Editing a nanobody against a protein-glutamate O-methyltransferase

The target is a protein-glutamate O-methyltransferase from Bacillota, or possibly one domain of it: MEQDYRLFIEKVKRKTGIDLSLYKETQMKRRLTSLYQKKGFHSFQEFFQGMERDRELLYAFLDRMTINVSEFYRNRKRWDVLEEKIIPRLLSKNRNLKIWSAACSTGEEPYTIAMVLSNFLPLSEIKILATDLDENAIQKAKIGAYQERSLQEVPEQMKRKIFFKDQNHYLIHEEVKRTVTFKKHNLLADPFDKNFDLIVCRNVLIYFTEEAKNSLYKKFSASLKPGGVLFVGSTEQIFNASQYKLEPIETFFYQKIE

The starting binder is a nanobody of 121 residues: QVQLVESGGGLVQAGGSLRLSCAASGFDSYVWRMEWYRQAPGKEREGVAFIIGRGHGTRYADSVKGRFTISRDNAKNTVYLQMNSLKPEDTAVYYCNVRTFPSLTEEENYWGQGTQVTVSA

Here is the predicted structure of the unmutated complex.
Amino acid sequence: MEQDYRLFIEKVKRKTGIDLSLYKETQMKRRLTSLYQKKGFHSFQEFFQGMERDRELLYAFLDRMTINVSEFYRNRKRWDVLEEKIIPRLLSKNRNLKIWSAACSTGEEPYTIAMVLSNFLPLSEIKILATDLDENAIQKAKIGAYQERSLQEVPEQMKRKIFFKDQNHYLIHEEVKRTVTFKKHNLLADPFDKNFDLIVCRNVLIYFTEEAKNSLYKKFSASLKPGGVLFVGSTEQIFNASQYKLEPIETFFYQKIE
Amino acid sequence: QVQLVESGGGLVQAGGSLRLSCAASGFDSYVWRMEWYRQAPGKEREGVAFIIGRGHGTRYADSVKGRFTISRDNAKNTVYLQMNSLKPEDTAVYYCNVRTFPSLTEEENYWGQGTQVTVSA
Repeated sequence: MEQDYRLFIEKVKRKTGIDLSLYKETQMKRRLTSLYQKKGFHSFQEFFQGMERDRELLYAFLDRMTINVSEFYRNRKRWDVLEEKIIPRLLSKNRNLKIWSAACSTGEEPYTIAMVLSNFLPLSEIKILATDLDENAIQKAKIGAYQERSLQEVPEQMKRKIFFKDQNHYLIHEEVKRTVTFKKHNLLADPFDKNFDLIVCRNVLIYFTEEAKNSLYKKFSASLKPGGVLFVGSTEQIFNASQYKLEPIETFFYQKIE
Repeated sequence: QVQLVESGGGLVQAGGSLRLSCAASGFDSYVWRMEWYRQAPGKEREGVAFIIGRGHGTRYADSVKGRFTISRDNAKNTVYLQMNSLKPEDTAVYYCNVRTFPSLTEEENYWGQGTQVTVSA
């Protein structure tokens, strides 16, 4: 039982490069056990063997590894703070913002960033890097087709500006998609680009070990410009942020110390 | 339809103060960027100060930093320019500017009529 999961971790790392030892064991083991039982497997070894033969099963594993954001403006009040306070502060310093949506899932987050910025800038001046571990989620984000329930928090005027309706789906306009560059990226293994004005990393750190989170905060801080901002999820507060050269400036927003 | 109405200009002695106002009306949505420009006789129009969002982002030209303060009344959709320690070099017509982005490809750029500020030695 414990050897079953330990061997699974080793095999997954070898096959995918994903190191499950950097995730909270109890929570991740439970989530993955639920998945493989639903798929009809009885052990992690059977599950791994299944993933070797079935690409759709591998994608199910990757999808279960992450919290997929399924709505635009998730936790709308935090996006109101971004729009009303943070973006104006950043734009007062630099007109050409370098922005990273880390762990972007199916694209709601980076496109919400683009929506917010579209009130301040023409689209040609908006450039967003969006990354995720899950290639299937990235492909869905590139298609940019969403159900109405995902848009519940989108202002009506913004909805008409950014989307067009095709039957029961809302589709992101191509001009908006061009503001976002999607890239496969493993936050826990791959190098980070530098000199970001804004990094958004929400709803992904909850499953990481404390050691992995601490390493990640150091990397995010090193990737920010002085005065750049890190925006995190509601369950991902950073305690003693000064140890990472970060200071809180609003709830869930941290600025790199000048 | 869209109107920007400046007021508050006038004649003042060096060292004095003036407060300019620009009332914005006729916009369909919230005005996220409001700016002050000025143009002295024989010179090009130059940016003086701008305010972004609900007042959380401000920027000033080096020549006025520390002397001028931009602010806004969000309920009235009005921007103000408090000008202290005025110098003869501040003599110009001051213009209010608003930029909006009503569609994915359109930028609209609105100017007020201007208000004269004259600073005597």

The site is mostly helical. One stretch of the target runs from Glu84 and Lys85 through Pro88, Leu91 and Ser92 to Arg95 in a loop. A second runs from Ser118, Asn119 and Phe120 through the loop residues Leu121 and Pro122 to Leu123, with Lys161 and Ile162 nearby. The nanobody meets this surface with its three binding loops, CDR1, CDR2 and CDR3. Numbering is sequential along each chain and follows no antibody scheme.

All the structures here are computed models, and every binding outcome is a prediction drawn from them, not a measurement. Each step edits the parent sequence, meaning the best design so far, and is compared with it.

The first edit is phenylalanine 101 to valine in CDR3, and the variant's predicted grip on the target is tighter than before. Phenylalanine lies against the target's Phe120, Leu121 and Pro122, and its backbone hydrogen-bonds to Lys161. Valine keeps only Leu121 and Pro122. Further along the loop, binder Leu104 leaves target His173 and Val176 and gains a backbone-to-backbone hydrogen bond with Leu123, while binder Glu107 forms a salt bridge with target Arg95. The smaller side chain may let the whole loop settle better. This variant becomes the parent sequence.

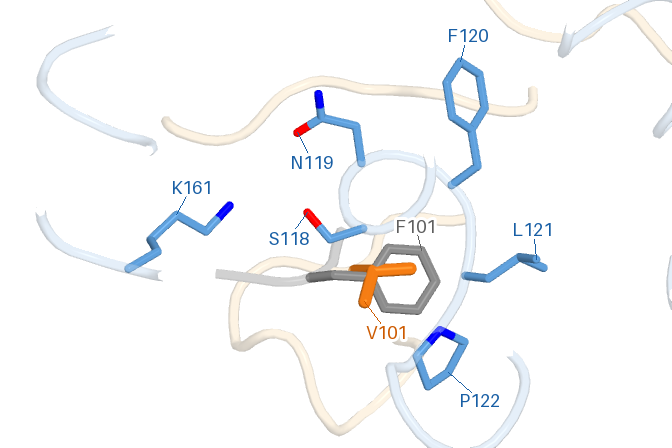
Phenylalanine 101 to valine beside target Phe120, Leu121, Pro122 and Lys161, with the old side chain gray, the new one orange and the target's residues blue. Dashes in these pictures mark polar contacts in a single prediction; the discussion ignores those that don't recur across predictions.

Next under evaluation are tyrosine 30 to leucine in CDR1 and valine 101 to threonine, and the result is predicted to bind more loosely than the parent sequence. Tyr30 rests on the target's Asn119 and Phe120, whereas leucine only grazes Gln157. Threonine resembles valine in shape but carries a hydroxyl. It keeps target Leu121, loses Pro122 and hydrogen-bonds to the Ser118 backbone. Binder Arg59 also gains a hydrogen bond to the backbone of target Lys93. The new bonds apparently do not repay the lost packing, though neither edit can be blamed alone.

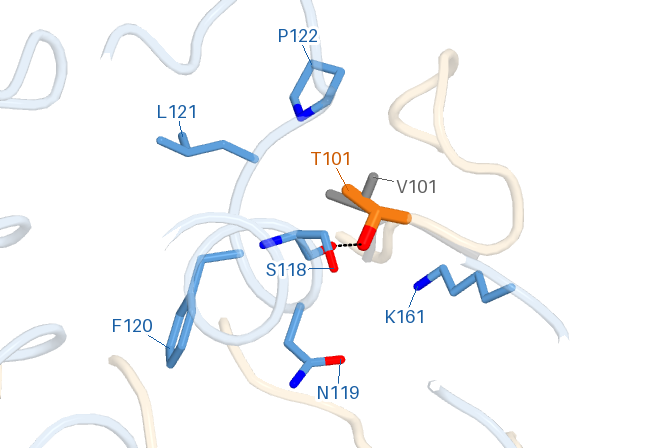
Valine 101 to threonine, with target Ser118, Leu121 and Pro122.

Here is the takeaway for leucine 104 to tyrosine in CDR3: predicted binding deteriorates sharply. In the parent sequence, leucine nestles against the target's Leu123 and Lys161 while its backbone pairs with that of Leu123. The variant cannot be placed reliably on the target, so there are no new contacts to read. A long, rigid ring with a polar tip may simply fit this spot poorly.

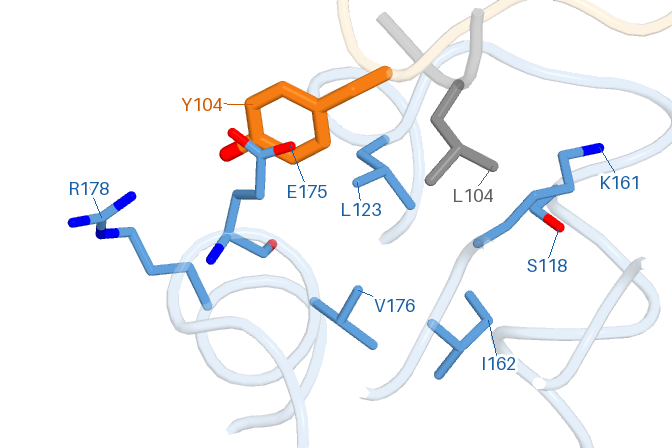
Leucine 104 to tyrosine, laid onto the parent sequence's pose, with target Leu123, Lys161, Ile162 and Val176.

For proline 102 to valine together with leucine 104 to glutamate, both in CDR3, the direction of predicted binding is steeply downward. Pro102 has no lasting contact with the target, although proline can stiffen a loop. Glutamate puts a negative charge where leucine meets target Leu123 and Lys161, and no dependable pose emerges. Stripping water from that charge could be costly even beside a lysine, but the loss of proline may matter too.

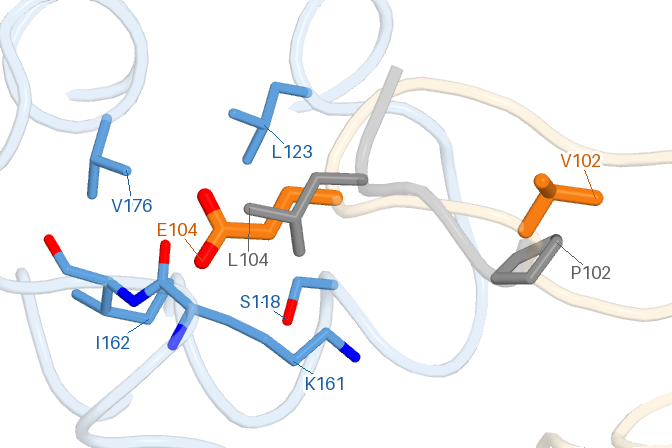
Leucine 104 to glutamate and proline 102 to valine, laid onto the parent sequence's pose, with target Leu123, Lys161 and Ile162.

The variant with glycine 53 to phenylalanine in CDR2 and valine 101 to arginine looks, in the prediction, like a far worse binder than the parent sequence. Gly53 only brushes the target's Pro88 and Phe120, and Val101 sits on the nonpolar Leu121 and Pro122. Both edits add bulk, and arginine adds charge as well. Either could disrupt the fit, and the variant's placement is too uncertain to tell which.

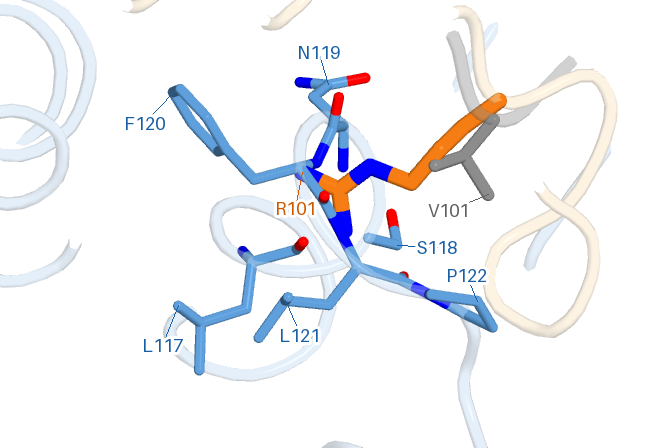
Valine 101 to arginine, laid onto the parent sequence's pose, with target Phe120, Leu121 and Pro122.

With isoleucine 52 to glutamate in CDR2, the modelled grip is far looser than before. Isoleucine presses into a largely nonpolar patch formed by the target's Pro88, Leu91, Ser92 and Phe120, touching both stretches of the site. The variant has no trustworthy pose, but the loss belongs to this single edit. The likely reason is that the patch offers a carboxylate little in exchange for the water it must shed.

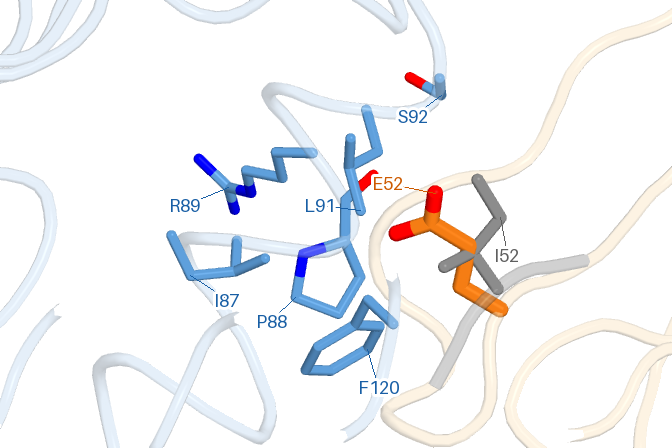
Isoleucine 52 to glutamate, laid onto the parent sequence's pose, with target Pro88, Leu91, Ser92 and Phe120.

This step evaluates tyrosine 30 to histidine with valine 101 to phenylalanine, and the result is expected to bind more loosely than the parent sequence. Histidine does not hold tyrosine's contacts with target Asn119 and Phe120. Phenylalanine spreads across target Asn119 to Pro122 and recovers its backbone bond to Lys161. However, binder Leu104 loses its hydrogen bond to target Leu123, binder Glu107 loses its salt bridge, and binder Phe50 leaves target Ser92. The CDR3 changes largely reverse the first step, which suggests that phenylalanine contributes to the loss.

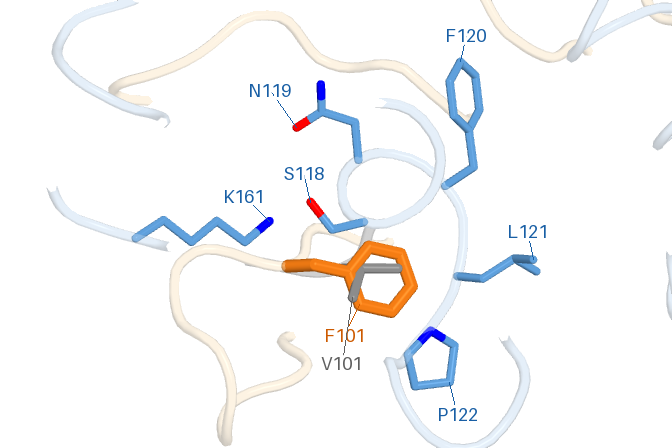
Valine 101 to phenylalanine, with target Asn119, Phe120, Leu121, Pro122 and Lys161.

The takeaway for tyrosine 30 to isoleucine with valine 101 to threonine is that computed binding deteriorates. Isoleucine just skims target Asn119, where tyrosine covers both Asn119 and Phe120. Threonine again trades target Pro122 for a hydrogen bond to the Ser118 backbone. All three replacements for Tyr30 lose packing, but each comes with an edit at 101, so the tyrosine's own worth remains uncertain.

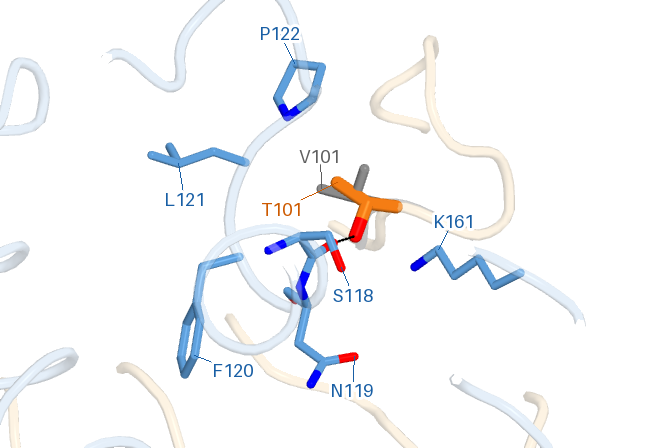
Valine 101 to threonine, with target Ser118, Asn119, Leu121 and Pro122.

For leucine 104 to alanine, predicted binding heads strongly downward. Alanine keeps only a methyl group of the side chain that lies against target Leu123 and Lys161, and the model finds no convincing arrangement for the complex. Because alanine adds neither bulk nor charge, this suggests that leucine's own packing helps anchor the loop.

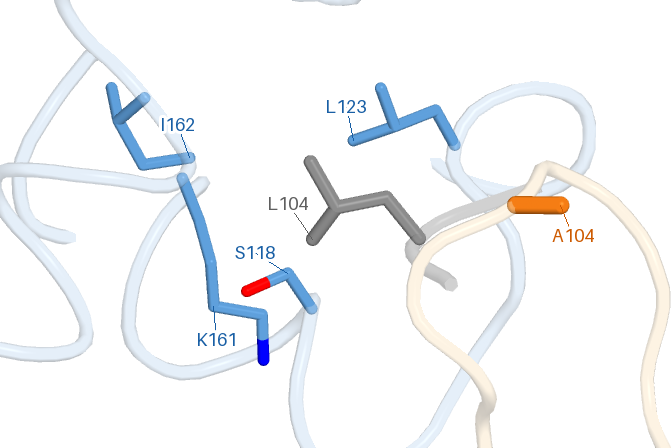
Leucine 104 to alanine, laid onto the parent sequence's pose, with target Leu123, Lys161 and Ile162.

The variant carrying tyrosine 30 to leucine and leucine 104 to glycine looks like a far worse binder than the parent sequence in the model. The edits remove both the ring on target Asn119 and Phe120 and the side chain on target Leu123 and Lys161, and glycine may also make CDR3 floppier. No reliable pose results. The alanine step suggests that the edit at 104 could be enough, though this pair does not isolate it.

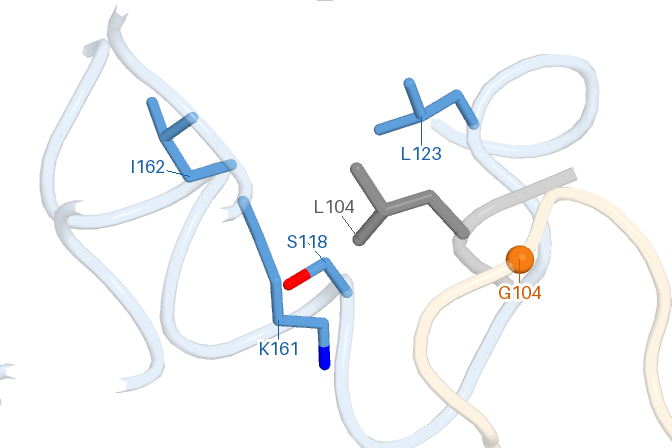
Leucine 104 to glycine, laid onto the parent sequence's pose, with target Leu123, Lys161 and Ile162.

With phenylalanine 50 to valine in CDR2 and valine 101 to leucine, the predicted grip is tighter than before. Position 50 gives up its contact with target Ser92, which binder Arg59 now touches, and binder Trp32 in CDR1 comes to lie against target Arg95. Leu101 keeps the target's Leu121 and Pro122 and extends to Asn119 and Phe120. Leucine seems to offer phenylalanine's reach without costing the loop its hydrogen bond and salt bridge, although the gain belongs to the pair. Both edits enter the parent sequence.

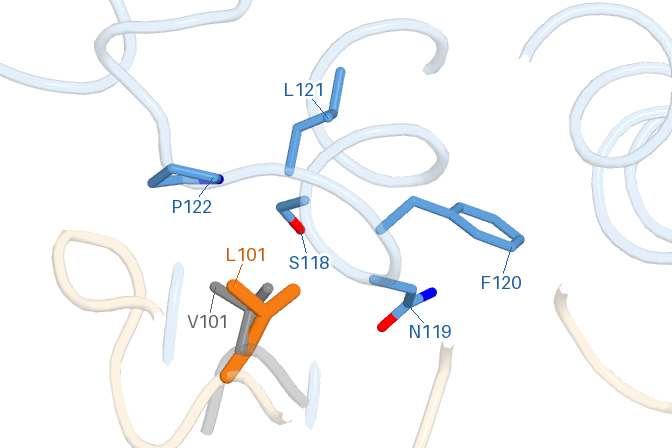
Valine 101 to leucine, with target Asn119, Phe120, Leu121 and Pro122.

The edit now evaluated is glycine 53 to proline, and the result is predicted to bind far more loosely than the parent sequence. Glycine's faint touch on target Phe120 disappears, and binder His56 comes off target Glu84 and Lys85. Binder Arg54 gains packing and a salt bridge with target Glu83, and binder Arg33 bonds to the target's Leu91 backbone, evidently without making up the difference. Proline cannot adopt many backbone angles open to glycine, so it probably reshapes CDR2.

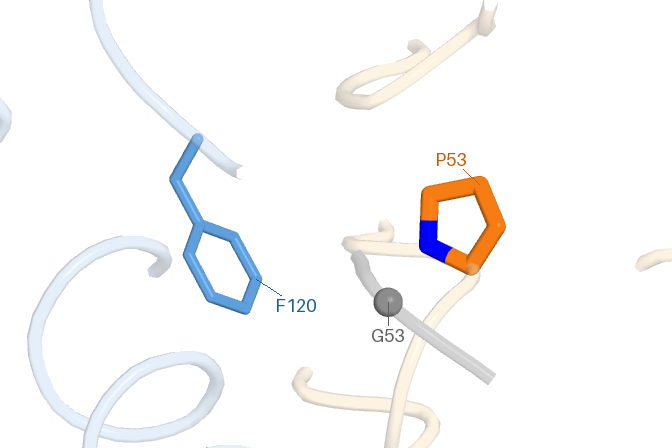
Glycine 53 to proline, with target Phe120.

Here is the takeaway for leucine 104 to alanine, now made on the parent sequence with Val50 and Leu101: predicted binding deteriorates. Leucine here touches target Leu123, Lys161 and Ile162. Alanine retains the first two and the backbone bond to Leu123, but falls short of Ile162. The penalty is milder than before, perhaps because the rest of the interface now holds the pose better.

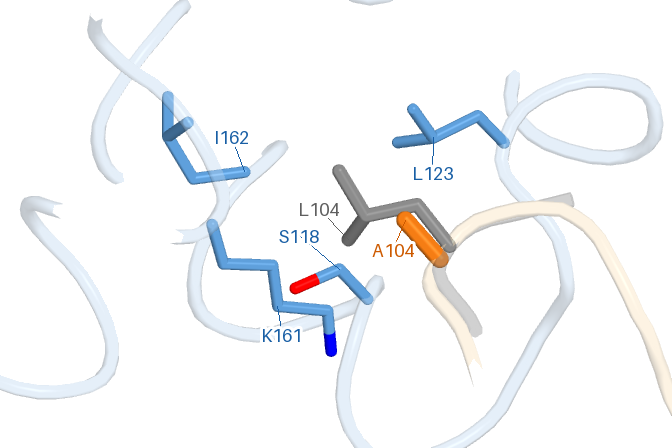
Leucine 104 to alanine, with target Leu123, Lys161 and Ile162.

For isoleucine 52 to threonine with glutamate 106 to phenylalanine in CDR3, the computed direction of binding is sharply downward. Threonine stays on target Pro88 and Ser92 and hydrogen-bonds to the Pro88 backbone, but loses Leu91 and Phe120. Position 106 only grazes target Pro122 with either side chain. The nanobody also shifts, and its Trp32 leaves target Arg95. Lost nonpolar packing at 52 is the more visible explanation, but an effect from 106 cannot be excluded.

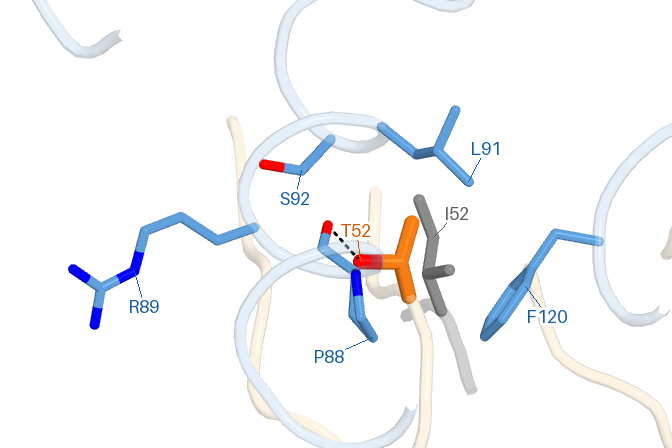
Isoleucine 52 to threonine, with target Pro88, Leu91, Ser92 and Phe120.

The isoleucine 52 to valine variant looks, by prediction, like a better binder than the parent sequence. Though one carbon smaller, valine still touches target Pro88, Leu91, Ser92 and Phe120. Binder Arg33 in CDR1 gains a hydrogen bond to the target's Leu91 backbone and no longer sits close to the like charge of Arg95. The trim may allow a better seating while keeping the contact nonpolar. The edit is carried forward.

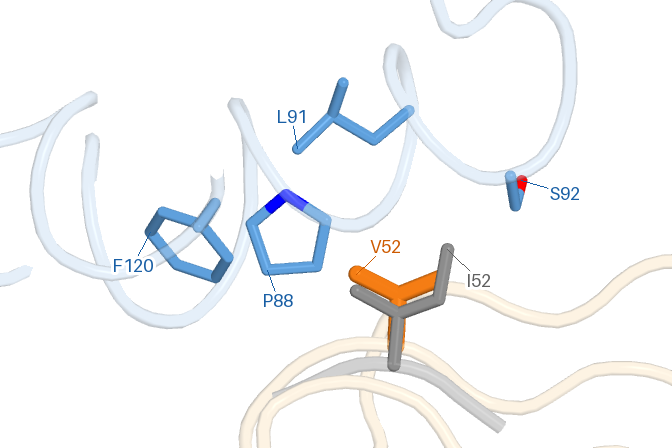
Isoleucine 52 to valine, with target Pro88, Leu91, Ser92 and Phe120.

With valine 50 to alanine, the modelled grip is no tighter or looser than before. Valine scarcely reaches target Ser92 and alanine makes no lasting contact, so there seems to be little to lose. The parent sequence keeps valine.

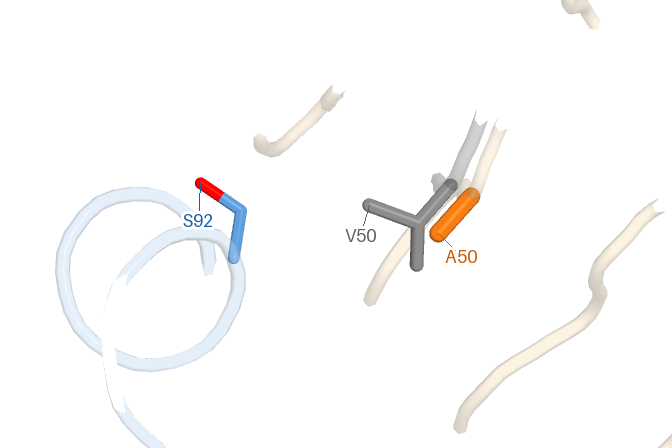
Valine 50 to alanine, with target Ser92.

Under evaluation next are arginine 54 to histidine in CDR2 and leucine 101 to phenylalanine, and the result is predicted to bind far more loosely than the parent sequence. Arg54 forms a salt bridge with target Glu84 in the starting design but has no stable contact by now, while Leu101 covers target Asn119 to Pro122. The variant cannot be positioned with confidence. Phenylalanine may unsettle CDR3 as it seems to earlier, but the contacts do not explain the size of the drop, and histidine may share in it.

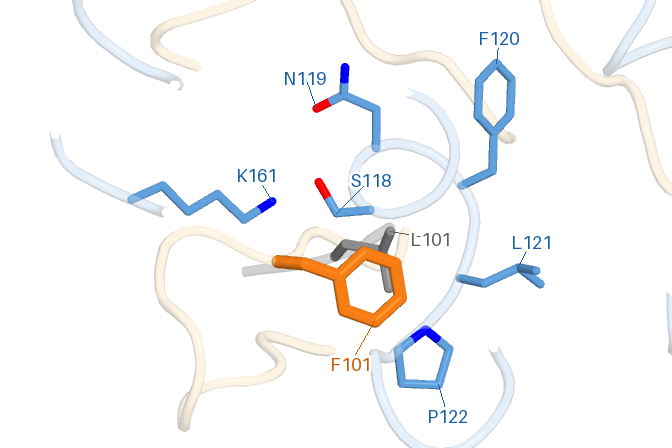
Leucine 101 to phenylalanine, with target Asn119, Phe120, Leu121 and Pro122.

The best design overall carries phenylalanine 50 to valine, isoleucine 52 to valine and phenylalanine 101 to leucine. Its interface is modelled with confidence, and it is predicted to bind far better than the start.

Its sequence is: QVQLVESGGGLVQAGGSLRLSCAASGFDSYVWRMEWYRQAPGKEREGVAVIVGRGHGTRYADSVKGRFTISRDNAKNTVYLQMNSLKPEDTAVYYCNVRTLPSLTEEENYWGQGTQVTVSA

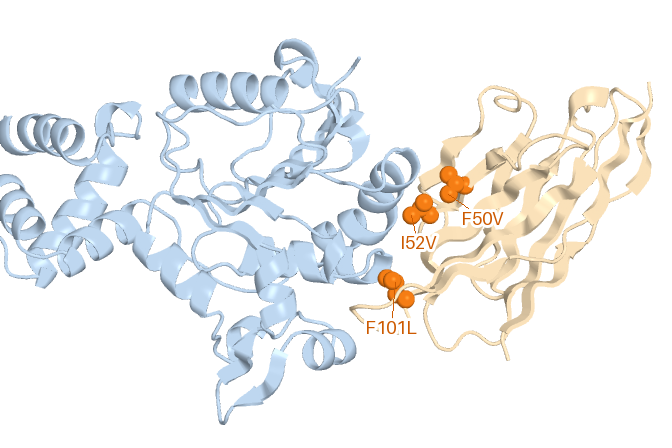
The whole final complex, with the target pale blue, the binder pale orange and the side chains that differ from the start as orange spheres.

For this target, the predictions favor three aliphatic side chains on the binder: valine at 52 against the target's Pro88, Leu91, Ser92 and Phe120, leucine at 101 across Asn119 to Pro122, and leucine at 104 against Leu123, Lys161 and Ile162. Around these, they favor keeping binder Trp32 on target Phe120 and Arg95, and binder His56 on target Glu84 and Lys85. Polar support comes from binder Leu104 and Arg33 bonding to the target's backbone, and from binder Glu107 pairing with target Arg95. Position 50 accepts valine or alanine. Glycine is worth keeping at 53, as is tyrosine at 30 on the weaker evidence of paired edits.

The predictions disfavor charge at 52, proline at 53, phenylalanine at 101, and either tyrosine or a very small residue at 104. Paired edits also count against charge at 101 or 104, and against threonine at 52 or 101, where a new hydrogen bond comes at the price of nonpolar packing.